A nanobody against CMRF35-like molecule 7

The nanobody covered a patch of strands, loops and a short helix on CMRF35-like molecule 7 from Aplocheiloidei, where acidic side chains lay among hydrophobic and basic ones. Every structure and every effect on binding described here was predicted by a model, and none was measured.

The target, possibly one domain of the protein: MKIRLIITIFLLGGLWETEALTGDVGQKVTIKCVHSYADTNVKYFCSGACSDRDVLITSRKPDSSGKYSIKDEGNTFYVTISDLKLEDSGTYWCGIERVGADTFVKVILTVKQSE

The starting nanobody: QVQLVESGGGLVQAGGSLRLSCAVSGRTFSGLNTGWFRQAPGKEREFVAGIRVALETSYVADSAKGRFTISRDNAKNSVYLQMDSLKPEDTALYYCAASEGRPDIGRFSVEGFDYWGQGTQVTVSS

Structure prediction before any mutation:
């Protein structure tokens, strides 16, 4: 299991926290998502553009998938992706549901064949 | 095309209850986020309550918290607003709204909704 925290990249007009992670085929990876003022908010994990149809798992049903799980600890939550495949490589988001616009941490996952 | 038709408005005494209904017709009801807004004369349209389908969450504005409940019946393609303990300041035109959802826009703002009903009047007398 590999866990890495990557430095936040600030862009004009917004603040983005970005994690870049590497995982091995057949293994799992755990993503640490840190958000301020999110103790009781609904947490979720999504792929791609993170439209509502791209939601993979939520803290309302944290073990509803064999592939994805969430452990919600308030301002920190953990997402585990199991049984990694090469096609799992891509862009993901740790999302926090808010009354206004949701807030996000960007996650870039690269899955590699074991050395 | 999505169409929304509200019903259930009317005149009610303060402390009373009403249940608003919104019939949603069109091809994609099950995936739509839905909500209720209201507008009193001379005021801006304001969010009252909403349901976000993908997250299975609902929200109620602070002004209505503990008094109003939003619910959804997928078999009837309908959204409901149960309004209890009504006050004269709840008097407004109530709109049903629906959205396909966008992650970067406040989903309970007017700008976050794509489809709107014509509204149903709720009048709460002293």
């Amino acid at each position: 299991m590999k866990i890495r925290l990557i430095i936040t990249i600030f862009l004009l007009g917004g603040l983005w926290e970005t994690e870049a992670l590497t995982g091995d085929v057949g293994q799992k990876v755990t993503i640490k998502c840190v958000h301020s003022y999110a103790d009781t908010n609904v947490k979720y994990f999504c792929s791609g553009a993170c439209s509502d149809r791209d939601v993979l798992i939520t803290s309302r049903k944290p073990d509803s998938s064999g592939k994805y799980s969430i452990k919600d600890e308030g301002n920190t939550f953990y997402v585990t992706i199991s049984d990694l495949k090469l096609e799992d490589s891509g862009t993901y988001w740790c999302g926090i549901e808010r009354v206004g616009a949701d807030t996000f941490v960007k996650v870039i996952l690269t899955v590699k064949q074991s050395e | 095309q999505v169409q929304l038709v509200e019903s259930g408005g009317g005149l009610v005494q303060a402390g009373g209850s009403l249940r608003l209904s919104c019939a949603v017709s069109g091809r994609t009801f099950s995936g739509l986020n839905t909500g209720w807004f209201r507008q009193a004369p001379g005021k801006e349209r304001e969010f009252v309550a909403g349901i976000r389908v993908a997250l299975e969450t609902s929200y109620v504005a602070d002004s209505a918290k503990g008094r109003f409940t939003i619910s959804r019946d997928n078999a009837k393609n309908s959204v409901y607003l149960q309004m209890d303990s009504l006050k004269p300041e709840d008097t407004a035109l109530y709109y049903c709204a629906a959205s396909e959802g966008r992650p970067d826009i406040g989903r309970f703002s007017v700008e976050g909704f794509d489809y709107w009903g014509q509204g149903t009047q709720v009048t709460v007398s002293s």

Numbering ran sequentially along each chain, without an antibody scheme. At the start, the binder's R52 in CDR2 formed salt bridges with target D52, E97 and D102, while N33 in CDR1 hydrogen-bonded to target D52. Each variant was made from the best design so far, the parent sequence.

1. The first variant combined L55Y in CDR2 with I105Y and R107H in CDR3. L55 had rested on target Y44, T58 and E97, I105 had grazed target A101, and R107 had paired with target D102. By the model, this variant was less likely to bind, and it was dropped. It had no reliable pose, and no single swap could be blamed.

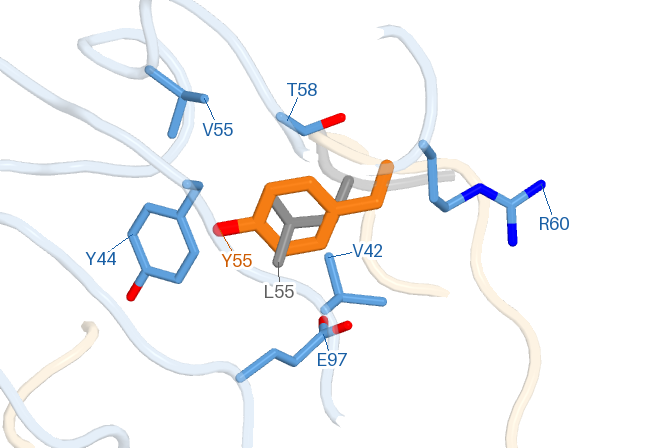
L55Y is shown near target Y44, T58 and E97, with the old side chain gray, the new one orange and target residues blue. Dashes in these pictures mark polar contacts in a single prediction; the text counts only contacts that most of the models share.

2. D104R reversed the charge of a CDR3 residue that had only brushed target A101. The predicted chance of binding stayed about the same, so the parent sequence stood. The variant could not be placed with confidence, leaving the arginine's contacts unknown.

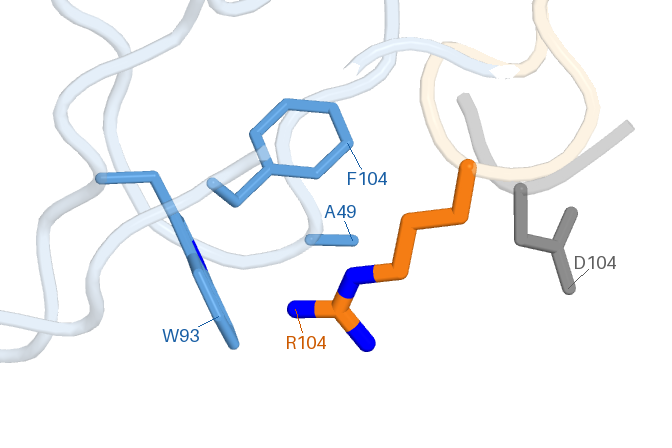
D104R is shown with target A49, W93 and F104.

3. Next came R52Y and T57L in CDR2, with G106H in CDR3. R52 had bridged the three target acids, T57 had touched target V42 and hydrogen-bonded to target E97, and G106 had skimmed target G100 and A101. The model rated binding less likely, and the swaps were discarded. No dependable pose emerged; losing the positive charge among the acids was one possible cause.

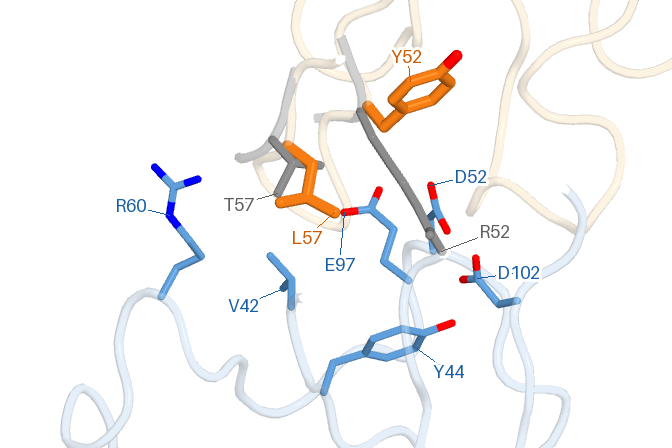
R52Y and T57L are laid onto the earlier pose, near target V42, D52, E97 and D102.

4. T57I alone replaced the threonine that lay against target V42 and hydrogen-bonded to target E97. This variant was more likely to bind, by the model, and became the parent sequence. Isoleucine kept both neighbours without the hydrogen bond, perhaps because its branched hydrocarbon suited the valine and the glutamate's carbon stem. Elsewhere, binder R107 gained a hydrogen bond to the backbone of target G100, and binder R52 lost its bridge to target E97.

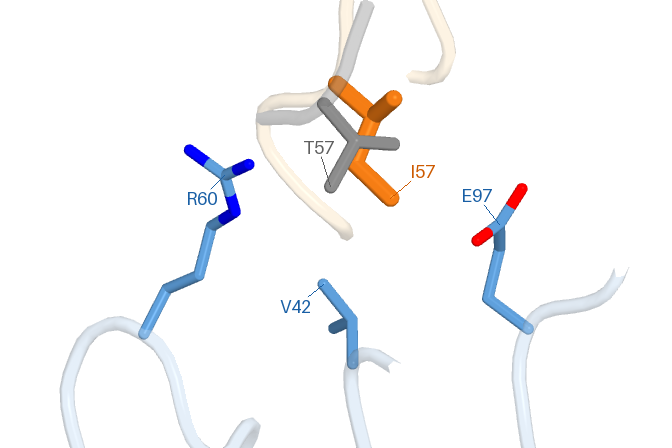
T57I is shown beside target V42, R60 and E97.

5. E56Y put an aromatic ring in CDR2 where glutamate had formed a salt bridge with target K61. Predicted binding became more likely, and the swap was kept. The tyrosine lay against target T58, R60 and K61, and its backbone hydrogen-bonded to that arginine. The long stems of arginine and lysine can support a ring, and here that packing seemed worth more than the charge pair.

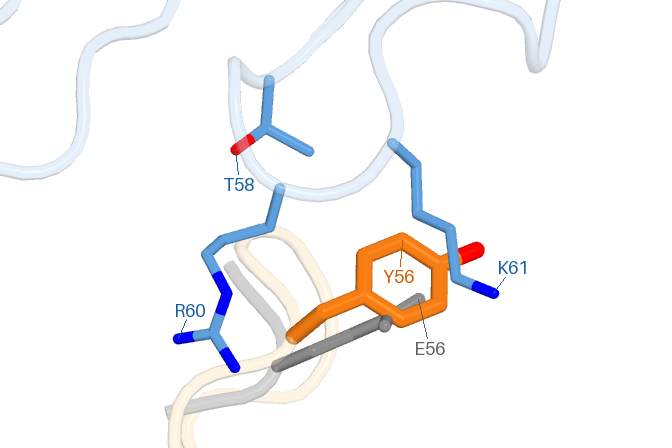
E56Y is shown with target T58, R60 and K61.

6. E100Y changed a CDR3 glutamate that had lightly touched target R53. The model found binding about as likely as before, and the swap was left behind. Tyrosine merely grazed target D52 and R53, suggesting a position too peripheral for the ring to matter.

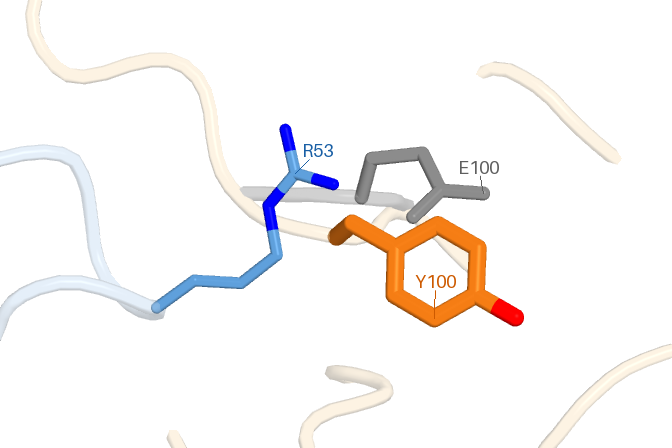
E100Y is shown next to target R53.

7. L55R brought a charge to the CDR2 site where leucine had nestled against target Y44, V55 and E97. By the model, the variant was far less likely to bind, so leucine stayed. There was no trustworthy pose, but a long, charged side chain probably fitted this partly hydrophobic spot poorly, despite the acids nearby.

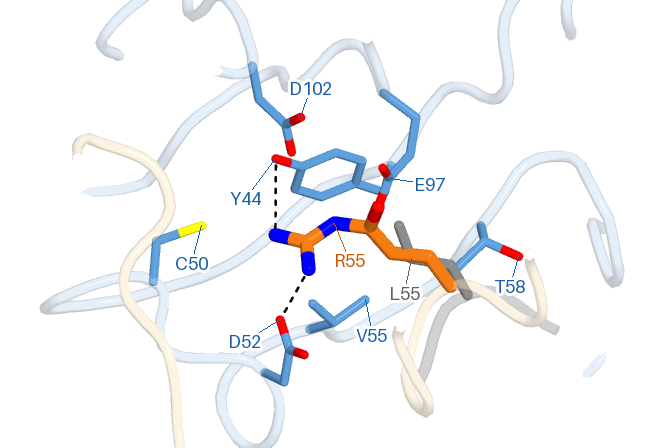
L55R is shown among target Y44, D52, V55 and E97.

8. P103G removed a CDR3 proline that had leaned on target S51 and F104. The modelled likelihood of binding hardly moved, and the parent sequence was retained. Glycine made only a glancing contact with target D52, so the proline's packing and stiffness apparently contributed little.

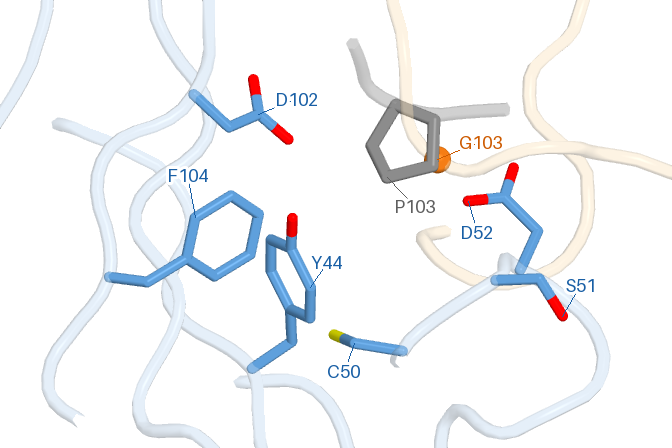
P103G is shown with target S51, D52 and F104.

9. R107V replaced a CDR3 arginine that had paired with target D102 and hydrogen-bonded to the target backbone at R98 and G100. Binding was about equally likely in the model, and the swap was not adopted here. Valine scarcely reached target G100, while binder P103 gained a backbone-to-backbone hydrogen bond with target D102. That bond may have offset the losses.

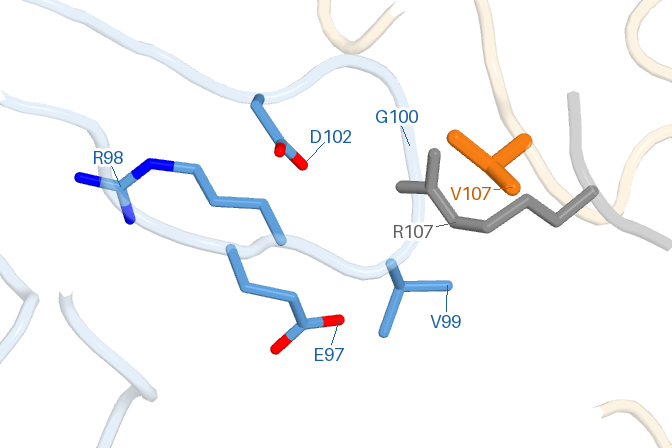
R107V is shown near target R98, G100 and D102.

10. P103R and F108H were made together in CDR3. The proline had rested on target S51 and F104, and the phenylalanine had brushed target V99. The model judged this variant more likely to bind, and both swaps were carried forward. R103 lay against target C50, W93 and F104, whereas H108 had no lasting contact. Arginine's long stem and flat tip suit aromatic surfaces, a plausible reason, although this variant did not separate the swaps.

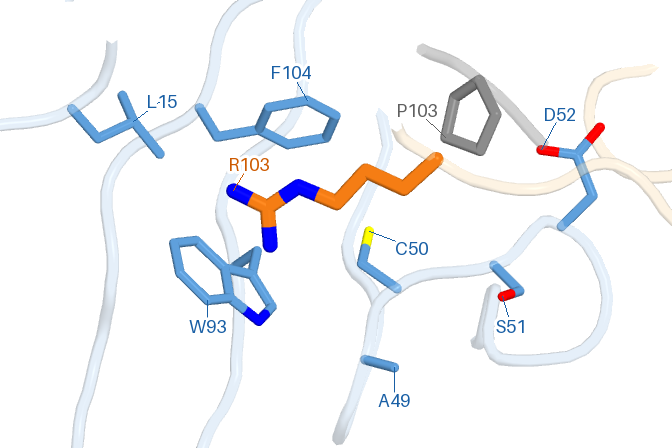
P103R is shown with target C50, S51, W93 and F104.

11. Y56Q exchanged the CDR2 ring lying on target T58 and K61 for an amide. That made binding less likely, by the model, and tyrosine remained. Glutamine preserved the backbone hydrogen bond to target R60 and the packing on target K61, but lost target T58. Since tyrosine had also outperformed glutamate, its broader surface seemed to matter.

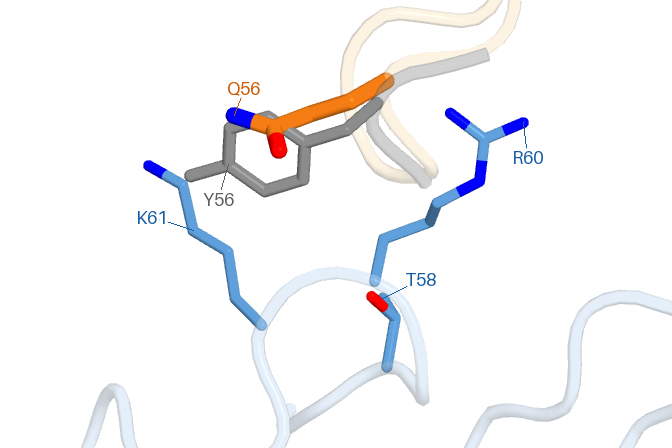
Y56Q is shown beside target T58, R60 and K61.

12. G31K, A54F and D104G altered one residue in each CDR. A54 had sat against target D52 and V55, while G31 and D104 had no persistent target contact. The model made this variant far less likely to bind, and it was set aside. No pose was reliable. A bulky ring may have crowded the alanine's site, though that swap was never tested alone.

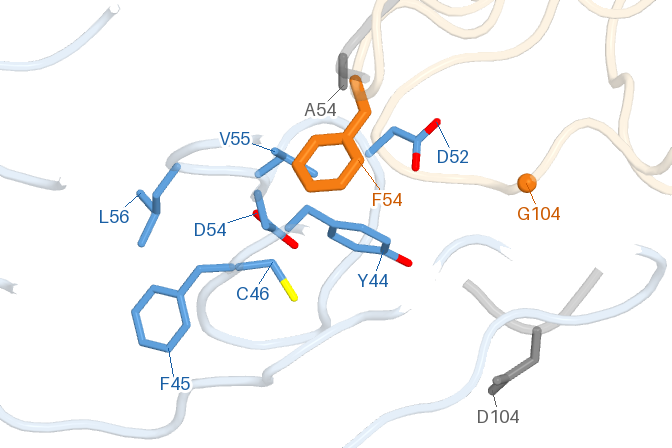
A54F and D104G are laid onto the earlier pose, with target Y44, D52 and V55.

13. G31K and D104G were then combined with R107V. Of the old residues, only R107 had steadily engaged the target, at D102 and the backbone of R98. This combination was predicted more likely to bind and became the parent sequence. G104 formed a backbone-to-backbone hydrogen bond with target D102, while K31 and V107 made no stable contacts. Binder L55 and R103 gained hydrogen bonds to target T58 and A49, respectively. Trading an acid for flexible glycine may have let CDR3 settle against an acidic surface, but the credit belonged to the set.

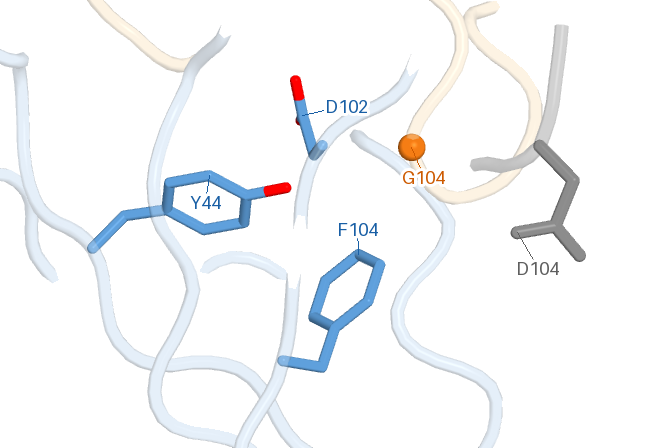
D104G is shown near target Y44, D102 and F104, with the old binder laid onto the new pose.

14. G104R added a long side chain where glycine had bonded to the backbone of target D102. Binding became less likely in the model, so glycine was kept. R104 lost that bond and instead met target A49, C50 and F104, while binder R103 lost its contacts with the first two. The adjacent arginines appeared to compete for one site. Binder R102 also came close to target R53, a possible source of repulsion.

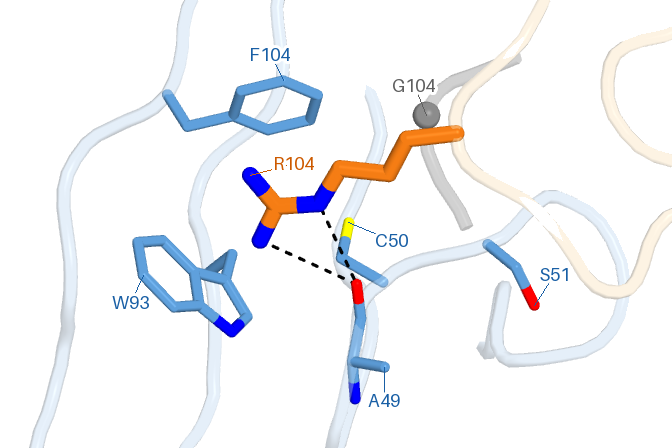
G104R is shown near target A49, C50 and F104, with the old binder laid onto the new pose.

15. R103P restored proline where arginine had covered target C50, W93 and F104 and hydrogen-bonded to the backbone of target A49. By the model, the reversion was less likely to bind, and it was dropped. Proline reached only target C50 and S51. This single swap supported a contribution from the arginine itself, probably through its reach to the aromatic pair.

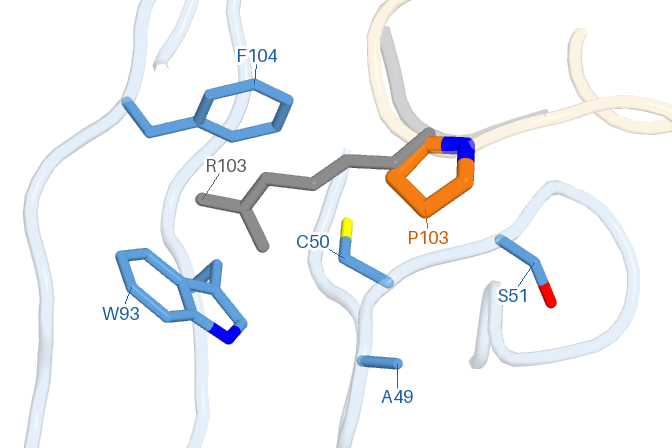
R103P is shown with target A49, C50, S51, W93 and F104.

16. I57V and Y59H in CDR2 accompanied G104I in CDR3. I57 had touched target V42 and E97, Y59 had packed against and hydrogen-bonded to that glutamate, and G104 had bonded to the backbone of target D102. The model found binding less likely, and the parent sequence stood. V57 touched target V42 and R60, H59 kept the tyrosine's contacts, and I104 kept the backbone bond while adding target A101. Elsewhere, binder Y56 and G101 lost backbone hydrogen bonds, and binder R103 left target F104. The loops may have shifted, with no one swap clearly responsible.

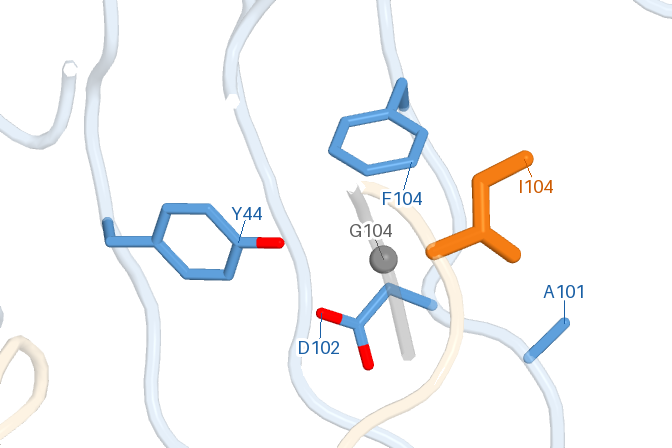
G104I is shown with target A101, D102 and F104.

The best design was variant 13, which carried G31K, E56Y, T57I, P103R, D104G, R107V and F108H. By the model, it was far more likely to bind than the starting nanobody, and its interface was predicted with confidence.

Its sequence: QVQLVESGGGLVQAGGSLRLSCAVSGRTFSKLNTGWFRQAPGKEREFVAGIRVALYISYVADSAKGRFTISRDNAKNSVYLQMDSLKPEDTALYYCAASEGRRGIGVHSVEGFDYWGQGTQVTVSS

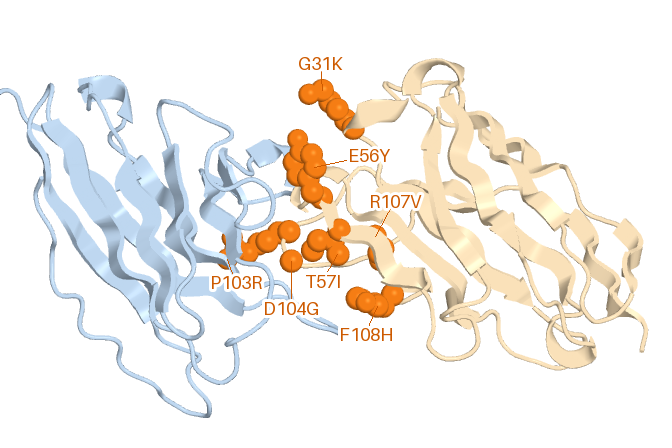
The whole final complex is shown with the target pale blue, the binder pale orange and side chains that differ from the start as orange spheres.

The predictions favored an interface carried by CDR2 and CDR3. In CDR2, that meant leucine at 55 against target Y44 and V55, tyrosine at 56 across target T58, R60 and K61, and isoleucine at 57 on target V42 and E97. Binder N33, R52 and Y59 supplied polar partners for the target's acids, though none was tested alone. In CDR3, the model preferred arginine at 103, reaching target W93 and F104, and glycine at 104 beside the backbone of target D102. The salt bridge from binder position 107 appeared dispensable. The changes to avoid, by these predictions, were arginine at 55, loss of the ring at 56, an arginine at 104 alongside R103 and, less certainly, bulk at 54.